# Minibinder replacements against tRNA(adenine(34)) deaminase

The target was tRNA(adenine(34)) deaminase from Pseudomonadota.

Target sequence: MASVLCPRRALGVQDHPQAIWYESALAMRRLAESWGDQPYGAVLVQGSAIIGNGPSRVVKNGNPDAHAEREAIRDAVATVGAEAVRGSVLYSTSRPCYTCERAAAKAGVARMYFGPALQDAGVPGGG

Starting binder sequence: QSLPERVARLDNDQIFRLIADREVPPVAKLEMQRELRRRPKQGLRPEEYAARFRAAVASGDRSPAFVYLNLLSAIALKDERALEILREIAAEPQ

The two are predicted to dock like this:
Amino acid sequence: MASVLCPRRALGVQDHPQAIWYESALAMRRLAESWGDQPYGAVLVQGSAIIGNGPSRVVKNGNPDAHAEREAIRDAVATVGAEAVRGSVLYSTSRPCYTCERAAAKAGVARMYFGPALQDAGVPGGG
Amino acid sequence: QSLPERVARLDNDQIFRLIADREVPPVAKLEMQRELRRRPKQGLRPEEYAARFRAAVASGDRSPAFVYLNLLSAIALKDERALEILREIAAEPQ
């Protein structure tokens, strides 16, 4: 209680997930839905820029591994390169599954948030 | 013809008019976002994307707002001014 209300922590603006990135993940979910895909979306954010867009492509690509989170990472790697992906933050419409969490860990994703409440899924791969 | 094929035939000015049109379904605007990101030139300056984003948020029209934010982000990958503008937007109250 008291540590959560500490003014010093309230001033740490970069410690908070930002709703605009979750809303961008929700837009990716809507895109996947428009294709008849699984209703999941994700984005990868580095600093203040979306570096990867991840609508689910499981049905569209015929690839059971093409979950929204993995698609956001794949898109980011293709767009900015693997090294620039390291330290990024994942926003997903759903809690990342085990295999998506492992993929995020391998890519060097620093944090994951999910759902409209911006739940903190933590550092990927850390158990 | 599929929606992506219909969107691919539009020029950038036509696409931007449709993104701003409240009668256009949000999912169609997301296909337009995807098409603009594929094109070599998107046609708007970073400041214009930001202005349209802020105007859409202020009027409560969220579907084009997040399209503009996404397109601005694509520019910010290689444009320092666009990145600066995104940092300002990200720091604004929600």

All structures and effects on binding were computational predictions, not measurements.

## The helix 5 face and its neighbours

The first candidate combined S73→F and R87→S in the binder, and predicted affinity decreased sharply. S73, on helix 5, had rested against target A49 and I50 and hydrogen-bonded to the I50 backbone, while R87, on helix 6, only grazed target S48. No reliable binding pose emerged. Phenylalanine may have been too bulky, but the two effects could not be separated. The start remained the working design.

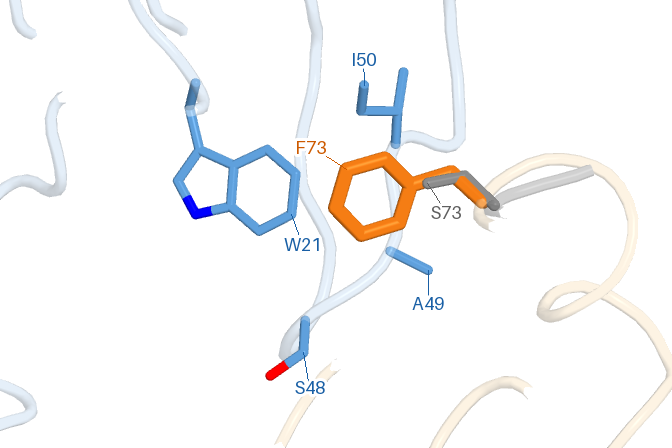
S73→F laid onto the earlier pose near target W21, S48, A49 and I50, with the old side chain gray, the new one orange and target residues blue. The close-ups each come from a single predicted structure, whose polar contacts are dashed; the text counts only contacts that most of the models share.

With E31→V and L77→Y, the modelled interaction got much weaker. Binder E31, on helix 3, had touched target L31 and hydrogen-bonded to target W35, and L77, on helix 5, had met target V80. Valine's side chain cannot make that bond and tyrosine needs more room than leucine, but the pose was too uncertain to implicate either.

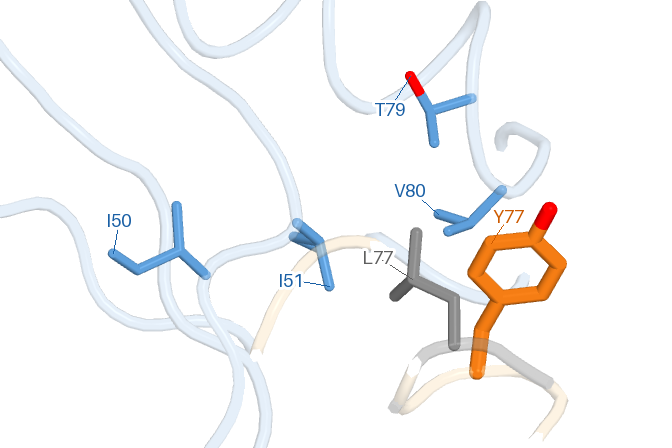
L77→Y overlaid on the earlier pose beside target I50, I51, T79 and V80.

Pairing F66→V with S73→W made the modelled interface deteriorate severely. Binder F66, also on helix 5, had lain against target I20 and E23. The pair removed an aromatic surface there and put a large ring in place of the hydrogen-bonding serine. Either could explain why the binder was no longer placed with confidence.

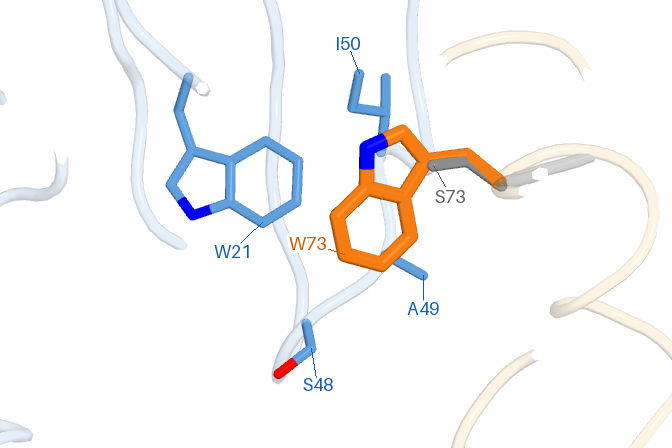
S73→W overlaid on the earlier pose beside target W21, S48, A49 and I50.

S73→L alone greatly decreased predicted affinity. Leucine might seem a good partner for the nonpolar target A49 and I50, yet no dependable pose was found. The site probably needed serine's small size, its bond to the backbone, or both.

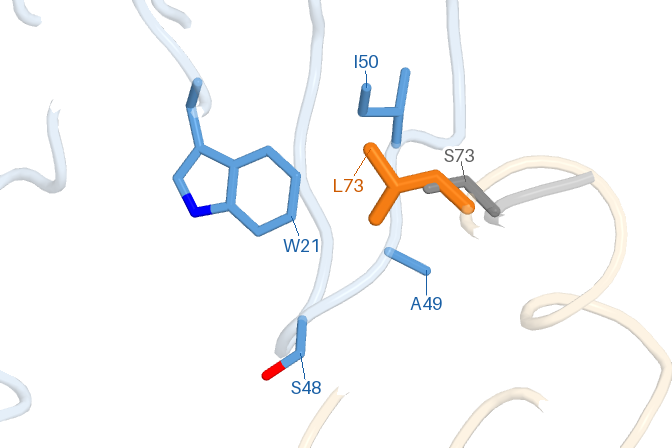
S73→L on the earlier pose, with target W21, S48, A49 and I50.

Under S73→E, the modelled interaction became far weaker, and the pose was again uncertain. Glutamate is polar, but it is longer than serine and cannot donate a hydrogen bond when charged. Its charge was probably also hard to accommodate against target A49 and I50.

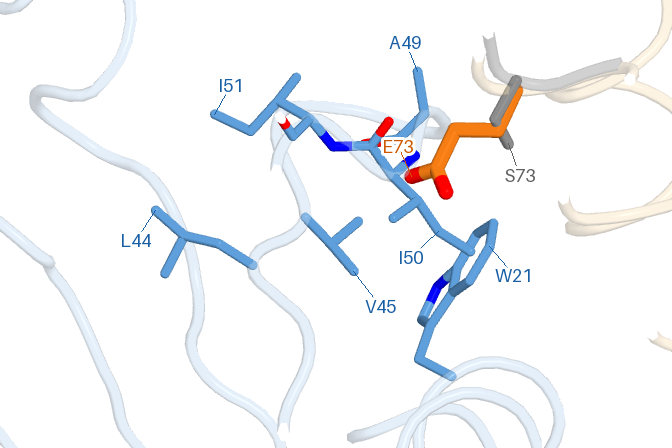
S73→E on the earlier pose, among target W21, L44, V45, A49, I50 and I51.

The replacement N70→Q brought a large decrease in predicted affinity. Binder N70, on helix 5, had hydrogen-bonded to target N53. Glutamine carries the same amide one carbon farther out, so the lack of a credible pose suggested that the bond depended on precise reach.

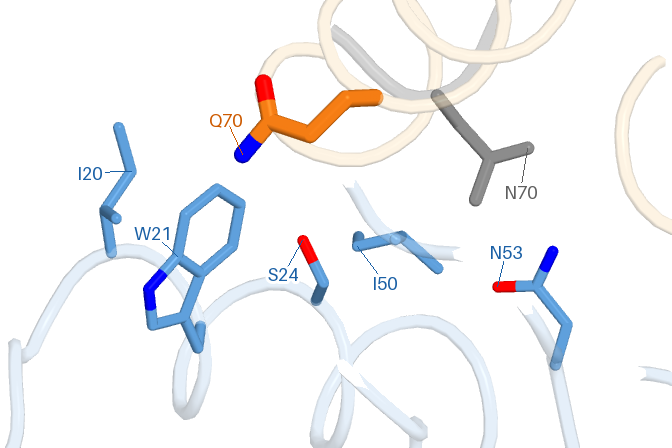
N70→Q with target I20, W21, S24, I50 and N53.

When L30→F and L69→D were made together, the modelled interface deteriorated badly. Binder L30, on helix 3, had nestled against target A27, R30 and L31, and binder L69, on helix 5, against target I20 and W21. Crowding by the ring or burial of the acid could each have been responsible, though no trustworthy pose was available to check. The working design was still the start.

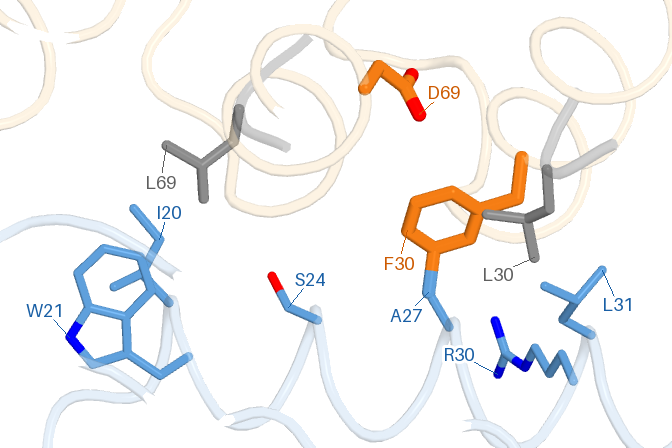
L30→F and L69→D with target I20, W21, S24, A27, R30 and L31.

## The rim of the interface

With S63→D, predicted affinity increased greatly. Binder S63, on helix 5, had had no consistent partner, whereas aspartate formed a salt bridge with target R30. Pairing opposite charges apparently outweighed the loss of a contact between binder F66 and target I20. This candidate became the working design.

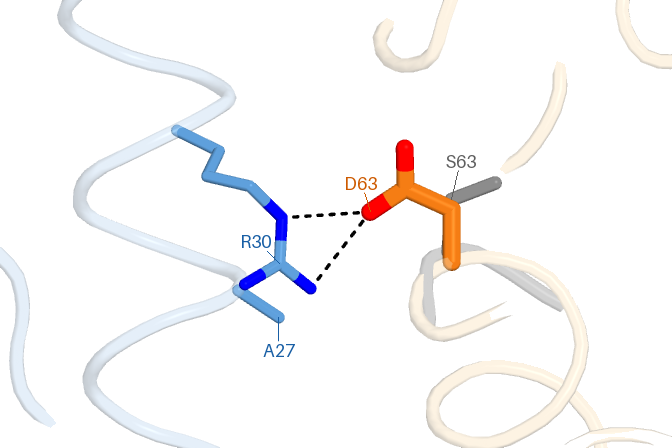
S63→D with target A27 and R30, the old binder laid onto the new pose.

L83→R made the modelled interaction much stronger. Neither residue at this helix 6 position held a lasting target contact, so direct contacts did not explain the result. Elsewhere, binder R34 gained packing against target L31, and binder Q94 against target I20. Arginine may have suited an exposed position better than leucine did. R83 joined D63 in the working design.

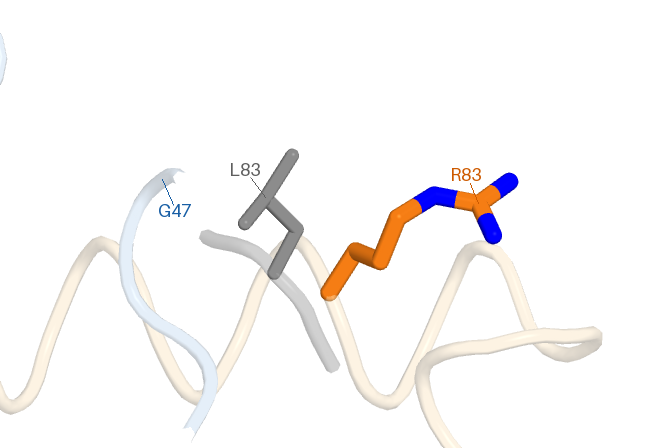
L83→R with target G47.

## Helix 3

After R37→L, the modelled interface deteriorated substantially. In the working design, binder R37 had formed a salt bridge with target D75 and a hydrogen bond to target T79. Leucine's side chain could make neither and found no stable contact, and the binder took a different pose. The arginine may therefore have helped to orient the binder, and it was retained.

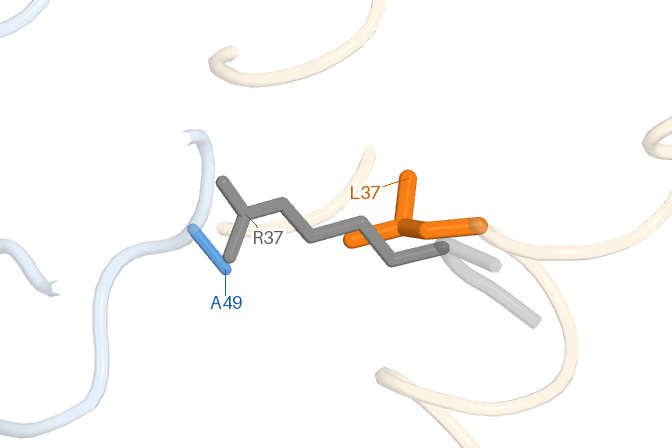
R37→L with target A49, the old binder laid onto the new pose.

The candidate carrying P26→L and L30→V showed an increase in predicted affinity. Binder P26 had made no regular contact, but leucine reached target A27, R30 and L31. The smaller valine at binder position 30 kept target L31 and gave up A27. Binder V27 moved from target S34 to L31, binder A90 gained target W21, and binder E31 lost its contacts with target L31 and W35. Nonpolar packing thus seemed to gather around target L31, although this candidate alone could not assign the credit. Both replacements were carried forward.

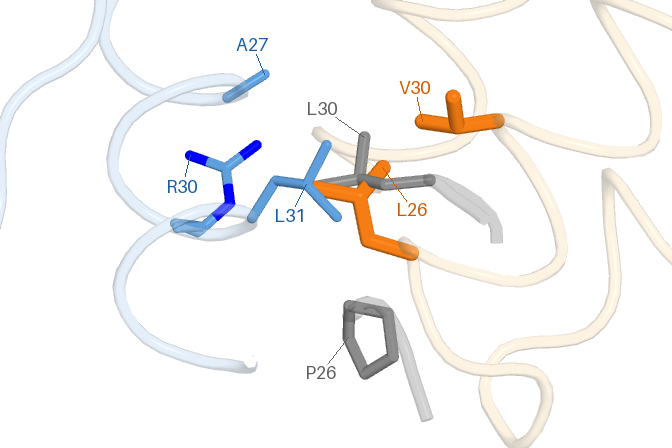
P26→L and L30→V with target A27, R30 and L31.

## Across helices 3, 5 and 6

Combining P64→G with S73→A left the modelled interaction far weaker. Binder position 64, on helix 5, had no persistent target contact before or after. A73 still touched target A49 and I50 but lacked the backbone hydrogen bond. Binder L26, L69 and L86 also lost target A27, I50 and A49, respectively. The missing hydroxyl, a helix loosened by glycine, or both may have been the cause.

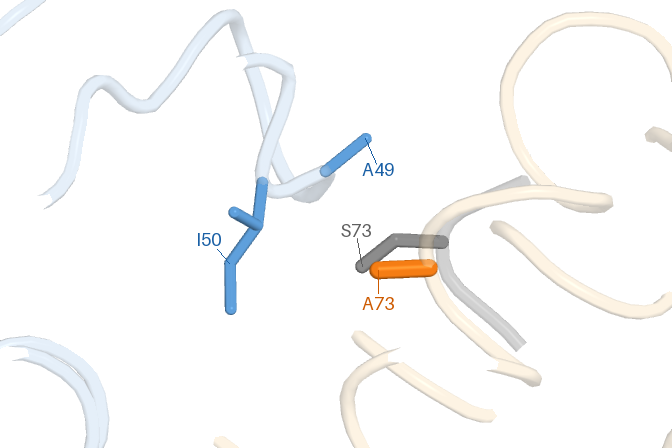
S73→A with target A49 and I50.

With R45→S and A90→P, predicted affinity was essentially unchanged. Binder position 45, in a loop, engaged the target in neither form. On helix 6, proline traded alanine's contact with target W21 for contacts with target Q18 and I20, perhaps an even exchange. Neither replacement was kept.

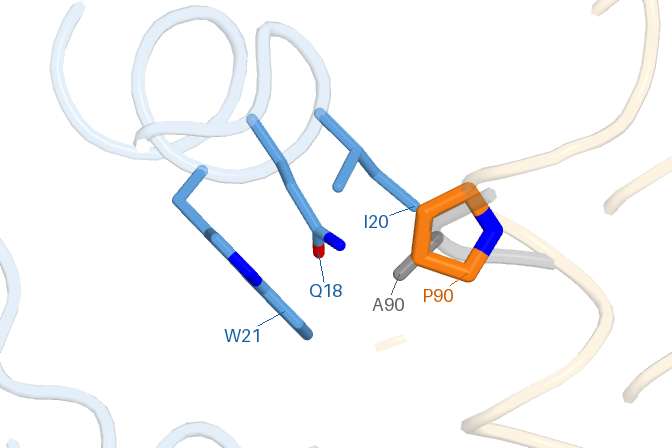
A90→P with target Q18, I20 and W21.

The reversal L26→P decreased predicted affinity steeply. Proline lost leucine's packing against target A27, R30 and L31, and binder A90 parted from target W21. Because binder V30 was still present, this candidate isolated position 26 and suggested that leucine had driven the earlier paired gain. L26 stayed.

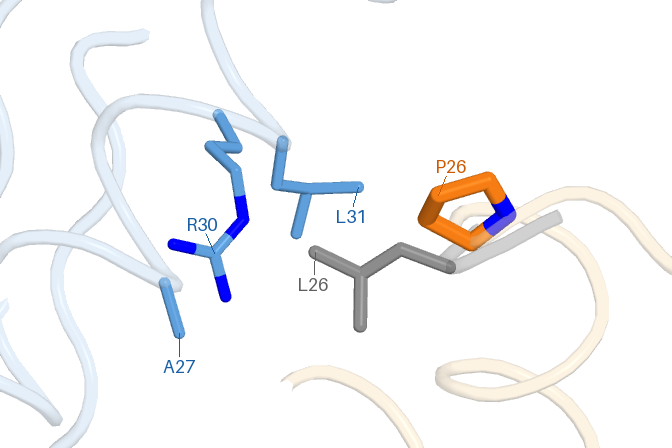
L26→P with target A27, R30 and L31.

The modelled interaction held about level with R87→W and A91→I, both on helix 6. Binder R87 had only brushed target S48, whereas tryptophan lay against target A10. Position 91 stayed at the fringe of target Q18. Binder R83 picked up target V4, while binder A90 lost target W21. The extra nonpolar bulk seemed to bring no net benefit, and the working design stood.

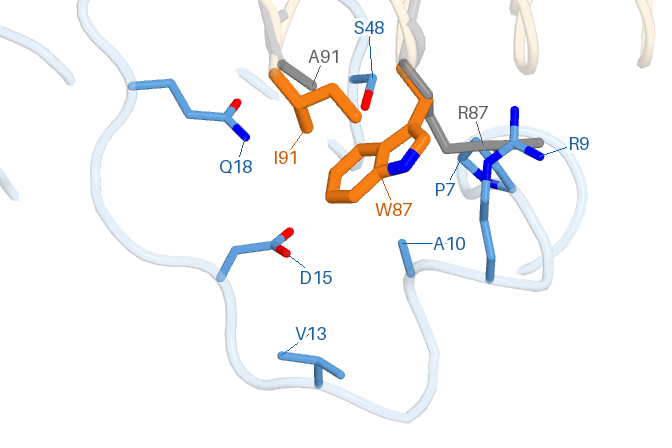
R87→W and A91→I with target P7, R9, A10, V13, D15, Q18 and S48.

L69→W caused a large deterioration of the modelled interface. Tryptophan touched the same target residues as leucine, I20, W21 and I50, so the contacts explained little, although binder A90 lost target W21. The rigid ring may have fitted this nonpolar patch less closely. Leucine was retained.

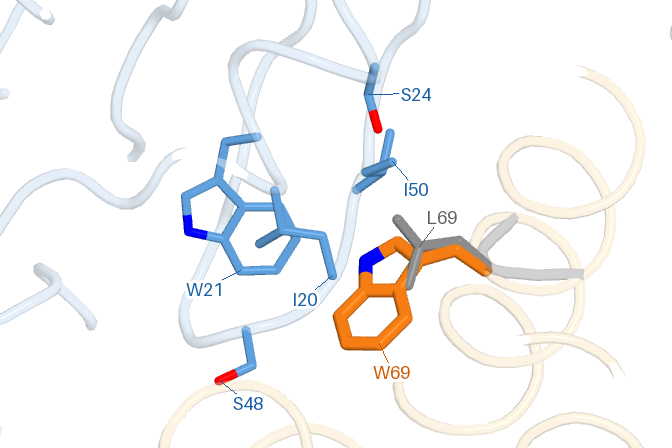
L69→W with target I20, W21, S24, S48 and I50.

With S73→A alone, the modelled interaction got much weaker. Alanine kept target A49 and I50 and added W21, but the hydrogen bond to the I50 backbone vanished and the pose shifted. Binder L77 gained target A49, while binder L26, F53 and L69 lost target A27, I20 and I50, respectively. Small size was evidently not enough, which pointed to the hydroxyl, absent from every replacement tried here. S73 stayed.

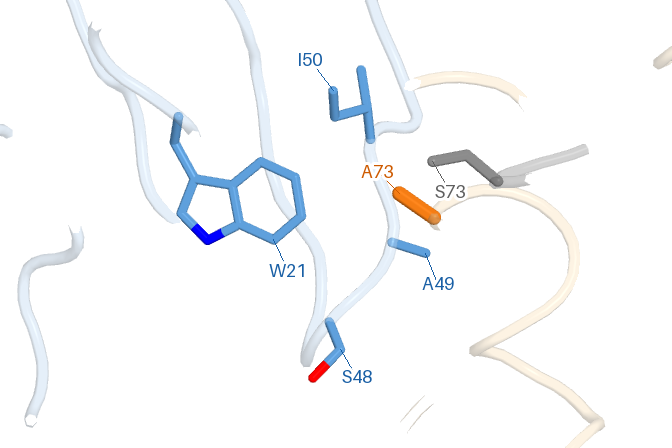
S73→A with target W21, S48, A49 and I50.

## The whole interface

The best design carried P26→L, L30→V, S63→D and L83→R. Its interface was confidently modelled, and its predicted affinity was far higher than that of the start.

Final binder sequence: QSLPERVARLDNDQIFRLIADREVPLVAKVEMQRELRRRPKQGLRPEEYAARFRAAVASGDRDPAFVYLNLLSAIALKDERAREILREIAAEPQ

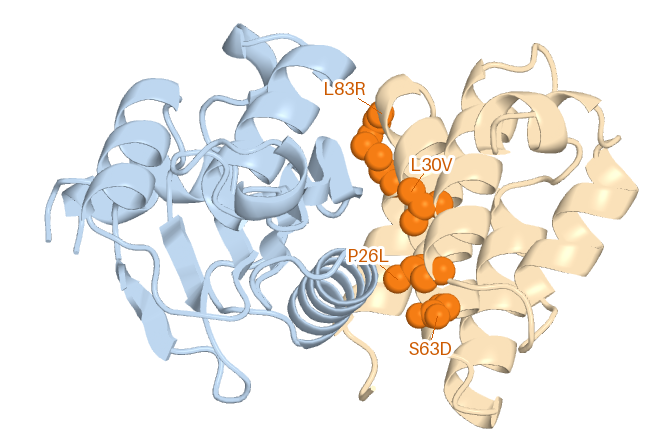
The final complex, with the target pale blue, the binder pale orange and side chains that differ from the start as orange spheres.

The predictions favored three short polar side chains on binder helix 5: S73 to hydrogen-bond to the target I50 backbone, N70 to meet target N53, and D63 to pair with target R30. Around them they favored nonpolar packing, most clearly leucine at binder position 26 against target A27, R30 and L31, and leucine at 69 against target I20, W21 and I50.

Other packing positions were less directly tested. Binder V27 and V30 met target L31, binder F66 covered target S24, A27, M28 and N53, binder L77 met target V80, and binder L86 met target S48 and A49. Arginine was favored over leucine at binder positions 37 and 83, although neither was among the final design's steady contacts.

The predictions argued against enlarging binder S73 or removing its hydroxyl, lengthening N70, placing tryptophan at 69, and returning proline to 26. Candidates with replacements at 87, 90 and 91 on helix 6 offered no predicted gain, even when they made new contacts.